# Mutating an antibody Fv against a Mytilus CARD domain-containing protein

A lone tyrosine, next to a glutamate in a loop, marks this largely helical, acid-rich site on a CARD domain-containing protein from Mytilus. Nothing was tested at the bench: all structures and binding effects were model predictions.

Target sequence: MLHTHQIQLQKNYMMFVHGVDCKTDIADHLYQSDVLSTDEKEEICNSALTELESNRILYHILFWKGEDAYTHLLEALKHGEYQDVATEMEKTELSDQEIQLCQIGKYNKV

Starting Fv: VH: EVQLQQSGAELVKPGASVKLSCTASGFDLTSPRIHWVKQRPEQGLEWIGRIRASTGYTKYDPKFQGKATITADTSSNTAYLQLSSLTSEDTAVYYCARIGEEDYWGQGTTLTVSS VL: DIVLTQSQKFMSTSVGDRVSVTCKASQNVFNILAWYQQKPGQSPKALIYSVSTQQSGVPDRFTGSGSGTDFTLTISNVQSEDLAEYFCQQSLSSLLTFGGGTKLEIK

The two are predicted to dock like this:
Amino acid sequence: MLHTHQIQLQKNYMMFVHGVDCKTDIADHLYQSDVLSTDEKEEICNSALTELESNRILYHILFWKGEDAYTHLLEALKHGEYQDVATEMEKTELSDQEIQLCQIGKYNKV
Amino acid sequence: EVQLQQSGAELVKPGASVKLSCTASGFDLTSPRIHWVKQRPEQGLEWIGRIRASTGYTKYDPKFQGKATITADTSSNTAYLQLSSLTSEDTAVYYCARIGEEDYWGQGTTLTVSS
Amino acid sequence: DIVLTQSQKFMSTSVGDRVSVTCKASQNVFNILAWYQQKPGQSPKALIYSVSTQQSGVPDRFTGSGSGTDFTLTISNVQSEDLAEYFCQQSLSSLLTFGGGTKLEIK
């Protein structure tokens, strides 16, 4: 995931982990898009996990995926009928300072 | 043109069951989720649940667990709401809806439960 | 249990006026909030999602604002066809709830 996309996702962390059910449509779409491996999809979709626990695992997995992962996440959210979540994530702006930090380093960003 | 066409008004006796239908035209029912919503004049809008027809995945409001059963028939492009053990509190207008970037609502089906 | 409260059940206004319909959530809904219009004898129609994003074909005079727990639908330059009931709706984890509604009357 691009560093700018990581900041956008992190700024929406609480909304993401509380606002979706990722175990069905989202996980299926991300698997079809090759963002999730079979093992990752099985981990997320484990019936013993709460929705919150599955969403936290998905967040962690996605954060370190390739640079197209954020685009696939937005598509998966729309497929799962989480248009509001996708829209809030797309609206999330980075400050000039945050953009500059993405250009010079990643370790100073949470 | 995208439409959701609902079945006609129903008059049923307490204790019976009823199955309401919602037929999609202009799109494949397997693409979106289909939602069901109950409306009573002074009670407003109550979400019942939804189905994704392609997978059979359903979710219900806890108040409708055991009362409502949502199914779909992909061959007829039709979603269904079955209501069991009918009481006067089930008298309402019932809507089916597709929700997304553009929302489409059926015209509503009036259910009257009367002795 | 997310409860959406629309404190005004009825509002009266005139053509050309500006009116605001309010909605309070019992907890943070993370801006996952929509507004619906229901004209007499019709099914609900979506106006706004994600607090402020207009649905396709919705007139510019319908705007949404707010965040977290406090949300507002504003209708500027009210028209006679705006006679309707207005509902807020939230959809966290695909569990939908609606506000109690606000009936807008036009003098």

Numbering runs sequentially along each chain. Binder residues carry the label VH or VL, and unlabelled residues belong to the target. Each step was compared with the template, the best design up to that point.

## Step 1: VH I99V

VH I99V left predicted binding about the same. The CDR-H3 isoleucine had only grazed target E81, and the shorter valine made no lasting contact, so little was at stake. The template kept isoleucine.

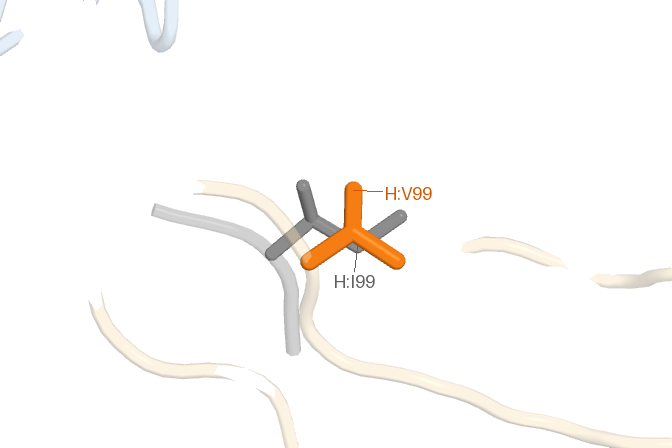
VH I99V, with no target residue close enough to draw; close-ups show old side chains in gray, new ones in orange and target residues in blue. In every panel, a dashed line is a polar contact in that particular model; the text follows the consensus of the predictions, so the two can differ.

## Step 2: VH I99S

With VH I99S, predicted binding again hardly moved. Serine donated a hydrogen bond to E81, and VL S94 settled against Y82. The new bond may merely have replaced one to water. Serine was not adopted.

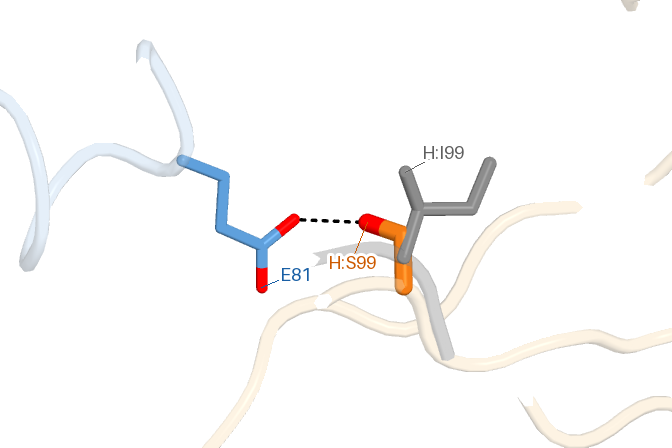
VH I99S beside target E81.

## Step 3: VL S93R

VL S93R made predicted binding stronger. The CDR-L3 serine had hydrogen-bonded to the backbone of H18 and G19. Arginine preserved those bonds, lay along H18, G19 and V20, and formed a salt bridge with E51. Its long, positively charged side chain apparently suited this stretch by offering both packing and a partner for the acid. This variant became the template.

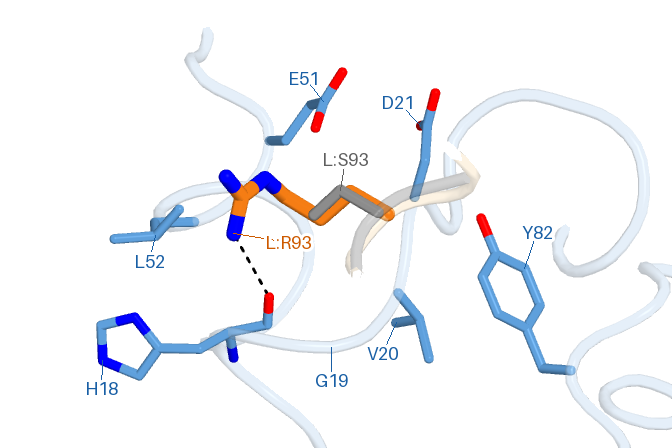
VL S93R with target H18, G19, V20 and E51.

## Step 4: VL L92Y

Predicted binding was far weaker after VL L92Y. The CDR-L3 leucine had only brushed H18 and G19, yet the tyrosine variant could not be placed reliably on the target. The larger ring may not have fitted there. Leucine stayed.

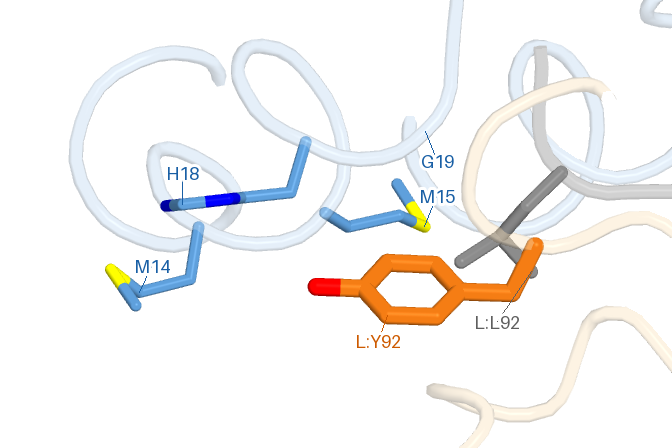
VL L92Y near target M14, M15, H18 and G19.

## Step 5: VH R33I + VH R52D + VL R93G

The combination VH R33I + VH R52D + VL R93G greatly weakened predicted binding and gave no dependable pose. It removed the salt bridges from VH R33 (CDR-H1) and VH R52 (CDR-H2) to D25, and from VL R93 to E51. It also introduced a negative charge where D25 might repel it. No single mutation could be blamed, and all were discarded.

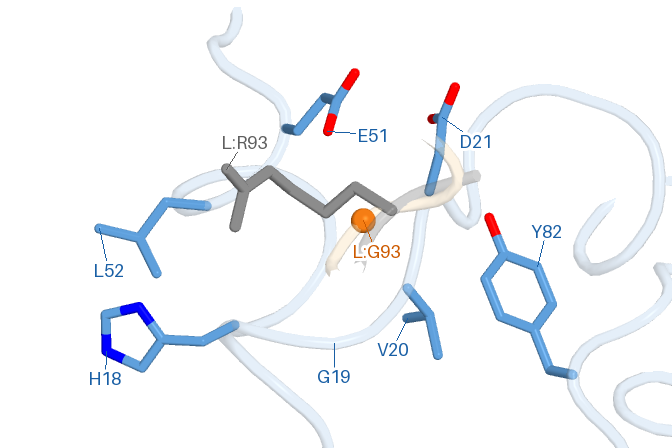
VL R93G with target H18, G19, V20 and E51.

## Step 6: VH Y57M + VH G100E + VL S94G

VH Y57M + VH G100E + VL S94G also gave much weaker predicted binding. In CDR-H2, methionine still touched T24 but could not reproduce tyrosine's hydrogen bond to D28. The CDR-H3 glutamate found no steady partner, and the CDR-L3 glycine gave up serine's hydrogen bond to Y82. Around E81, hydrogen bonds from VH R33 and VH H35 gave way to salt bridges from VH R33 and VH R50. The causes could not be separated, and the template stood.

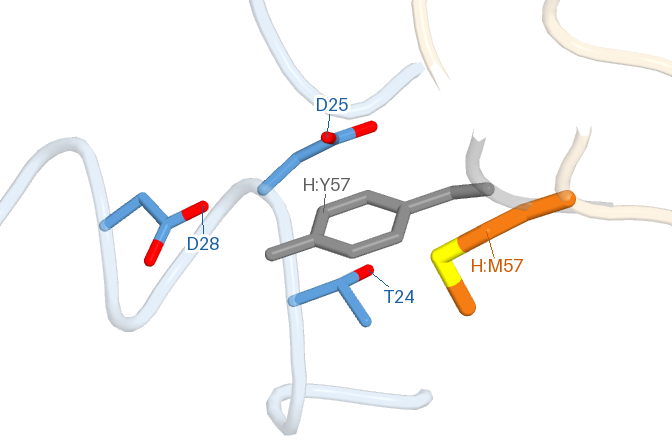
VH Y57M beside target T24, D25 and D28.

## Step 7: VH I99L + VL F30Y + VL L96R

Stronger predicted binding followed VH I99L + VL F30Y + VL L96R. Leucine skimmed E81 as isoleucine had, and the CDR-L1 tyrosine covered M14, M15 and H18 as phenylalanine had. The CDR-L3 arginine just reached E81, where leucine had made no steady contact. Elsewhere, VH R33 gained a salt bridge to E81 and VH Y57 leaned against D28. Extra positive charge near E81 was a plausible cause, though not an isolated one. All three mutations entered the template.

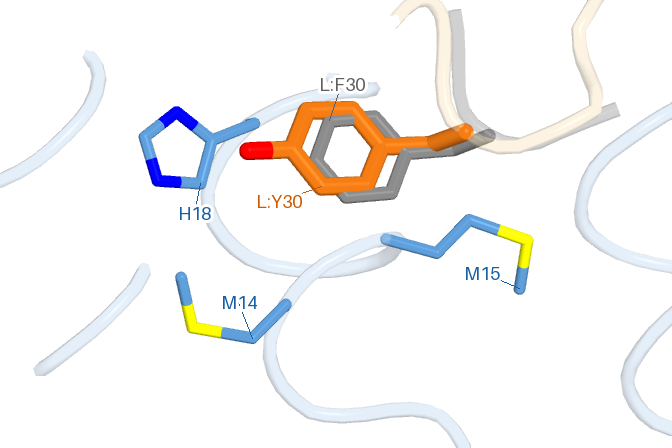
VL F30Y against target M14, M15 and H18.

## Step 8: VH E101T

VH E101T made no real difference to predicted binding. This CDR-H3 threonine rested against Q83, which glutamate had scarcely reached, while VH Y57 lost its packing with D28. The changes may have offset each other, and glutamate was retained.

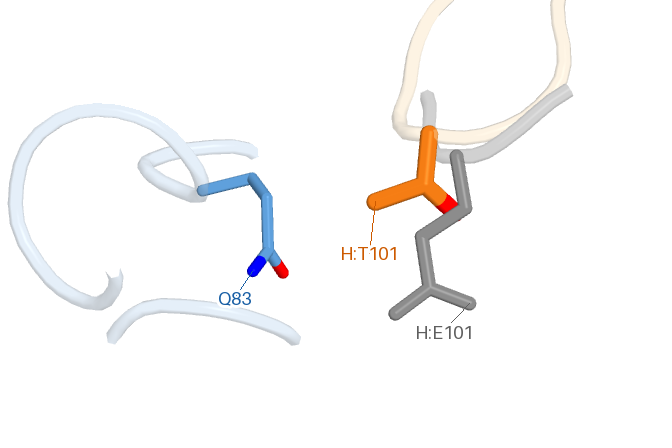
VH E101T beside target Q83.

## Step 9: VH Y57N + VH E101Q + VL I32K

For VH Y57N + VH E101Q + VL I32K, predicted binding was far weaker and the pose uncertain. The tyrosine had engaged T24 and D28, whereas the glutamate had only grazed Q83. The CDR-L1 isoleucine had nestled among M15, G19, D84 and V85. Putting lysine into that largely nonpolar patch may have been costly, as may losing the tyrosine ring. None of the mutations was kept.

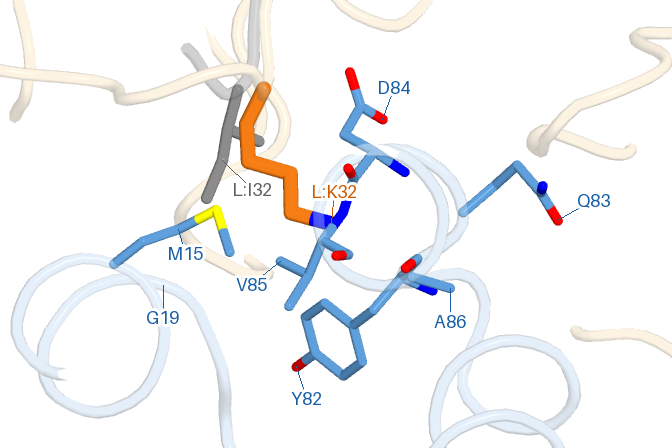
VL I32K, laid onto the earlier design's pose, with target M15, G19, D84 and V85.

## Step 10: VL S94W

VL S94W produced about the same predicted binding. Serine had touched and hydrogen-bonded to Y82; tryptophan instead lay against D21 and hydrogen-bonded to E51. Although a few contacts appeared elsewhere, VH K59 in CDR-H2 lost its salt bridges to those same acids. The indole seemed to trade interactions rather than add them, and serine remained.

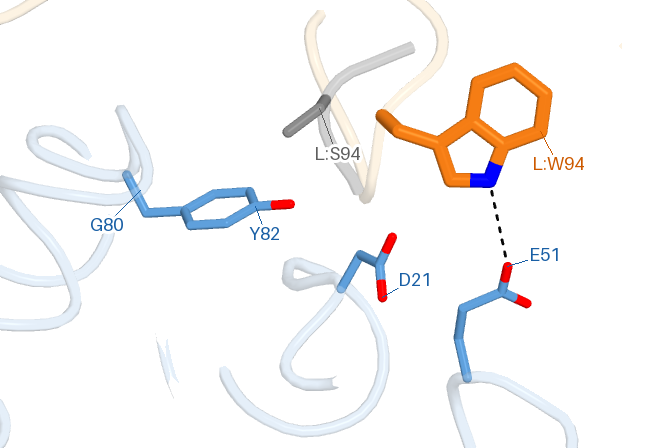
VL S94W among target D21, E51, G80 and Y82.

## Step 11: VH R33L

Predicted binding grew stronger with VH R33L. Arginine had formed salt bridges with D25 and E81 and a hydrogen bond to the H79 backbone. Leucine simply rested against E81, and VL S94 also lost its hydrogen bond to Y82. These losses did not explain the gain. Possibly, with VH R52 and VL R96 already near those acids, another arginine cost more to strip of water than it returned. Leucine was carried forward.

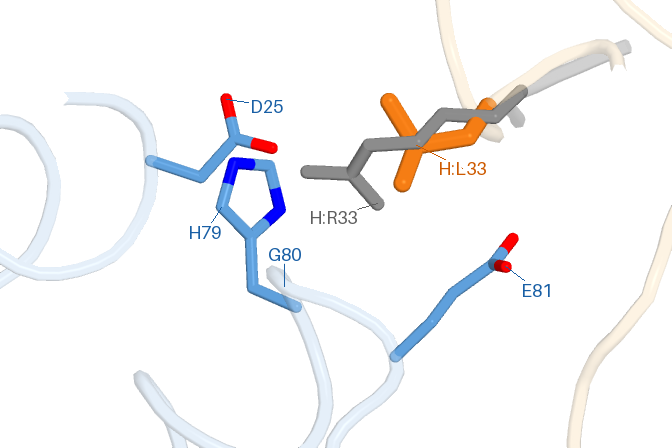
VH R33L with target D25, H79, G80 and E81.

## Step 12: VL S94G

On its own, VL S94G left predicted binding essentially unchanged. Contact with Y82 faded and VL R93 drew away from H18 and L52, while VH R50 gained a salt bridge to D25. The serine side chain thus seemed dispensable in this template, although it was kept.

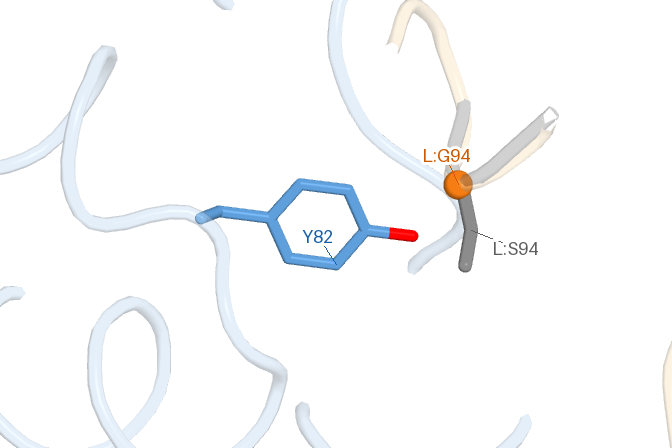
VL S94G beside target Y82.

## Step 13: VL L92S

VL L92S sharply weakened predicted binding. Although serine made a backbone hydrogen bond with G19, VL Y30 lost contact with H18, VL I32 left G19, and VL R93 lost its bond to the H18 backbone. Taken with step 4, this suggested that leucine had the size and shape to brace its neighbors, despite hardly meeting the target itself. Leucine stayed.

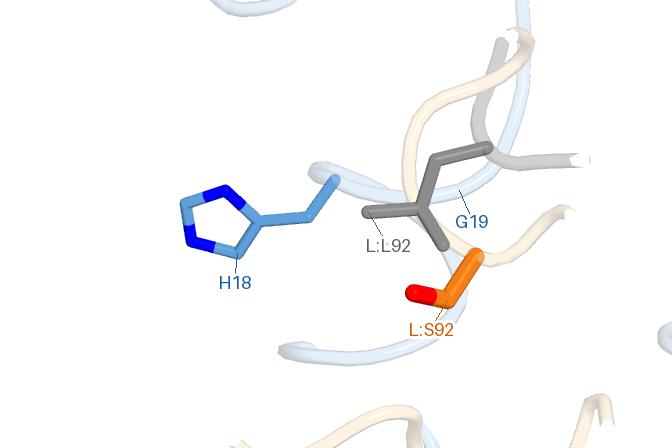
VL L92S near target H18 and G19.

## Step 14: VH L33F + VH L99F + VL Y30R

Together, VH L33F + VH L99F + VL Y30R gave weaker predicted binding. VH F33 extended leucine's E81 contact to D25 and G80, VH F99 still only skimmed E81, and VL R30 met M14, M15 and H18 as tyrosine had. The contacts offered no clear explanation, although a charged group might sit poorly on methionines. The set was dropped.

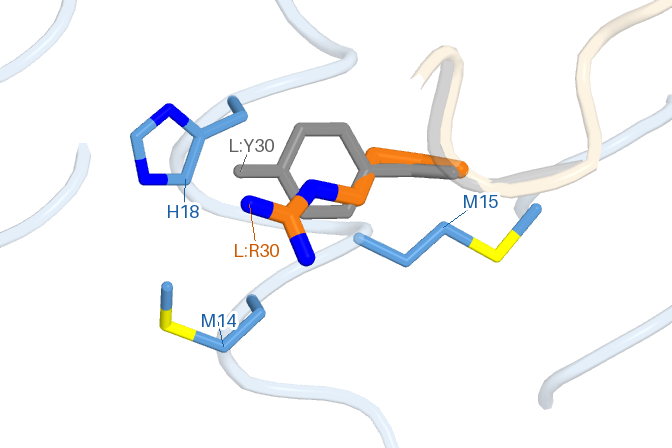
VL Y30R against target M14, M15 and H18.

## Step 15: VL Y30M

Predicted binding weakened with VL Y30M alone. Methionine also touched M14, M15 and H18, but VL R93 lost its packing against H18. A flat, rigid ring probably matched this patch better than a flexible chain did. Tyrosine was retained.

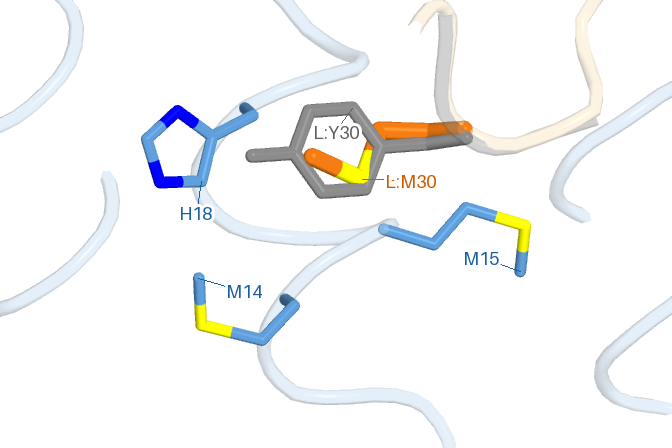
VL Y30M against target M14, M15 and H18.

## Step 16: VL Y49F

VL Y49F had little effect on predicted binding. This framework ring remained against Q83 and D84 and now also touched T87. The hydroxyl had made no hydrogen bond to the target, which probably explained the tolerance. The template was unchanged.

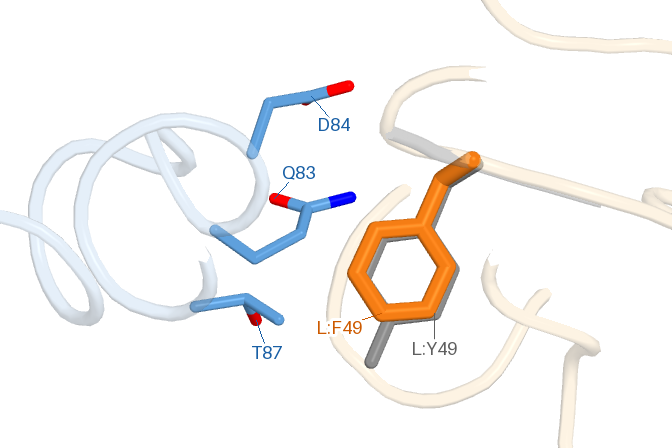
VL Y49F beside target Q83, D84 and T87.

## Step 17: VL Y30F

The reversion VL Y30F held predicted binding about level. Both rings covered M14, M15 and H18, so the hydroxyl appeared unimportant, and the gain in step 7 more likely came from the other mutations. Tyrosine stayed in the template.

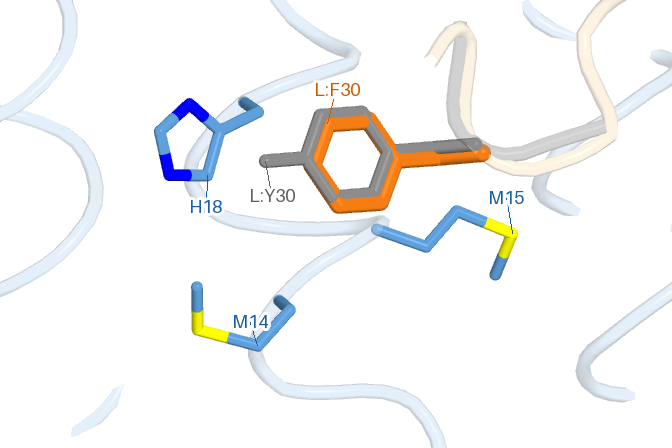
VL Y30F against target M14, M15 and H18.

## The resulting design

The best design emerged in step 11 and carried VH R33L + VH I99L + VL F30Y + VL S93R + VL L96R. Its predicted binding was far stronger than that of the starting Fv, and its interface was modelled with confidence.

Final Fv: VH: EVQLQQSGAELVKPGASVKLSCTASGFDLTSPLIHWVKQRPEQGLEWIGRIRASTGYTKYDPKFQGKATITADTSSNTAYLQLSSLTSEDTAVYYCARLGEEDYWGQGTTLTVSS VL: DIVLTQSQKFMSTSVGDRVSVTCKASQNVYNILAWYQQKPGQSPKALIYSVSTQQSGVPDRFTGSGSGTDFTLTISNVQSEDLAEYFCQQSLRSLRTFGGGTKLEIK

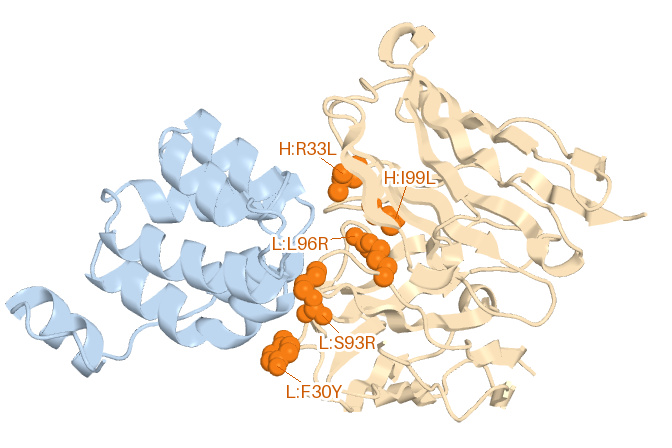
The whole final complex, with the target in pale blue, the binder in pale orange and side chains that differ from the start as orange spheres.

## What this target wants from a binder

The predictions favored positive charge at selected acids. VL R93 paired with E51 while holding the H18–G19 backbone, and it strengthened predicted binding by itself. VH R52 paired with D25, VH K59 with D21 and E51, and VL R96 with E81, though none of these was tested alone. Charge was not favored everywhere: VH position 33 did better with leucine than arginine.

Around M14, M15, H18 and G19, the predictions favored an aromatic ring at VL position 30 and leucine at VL position 92. VL I32 and VH Y57 also looked worth keeping, though they were changed only in combinations. VL position 94, VH positions 99 and 101, and the VL Y49 hydroxyl offered more freedom.

The changes to avoid, according to the model, were replacing VL L92 with a much larger or smaller polar residue, giving up the ring at VL position 30, and removing several arginines from the acidic surface at once.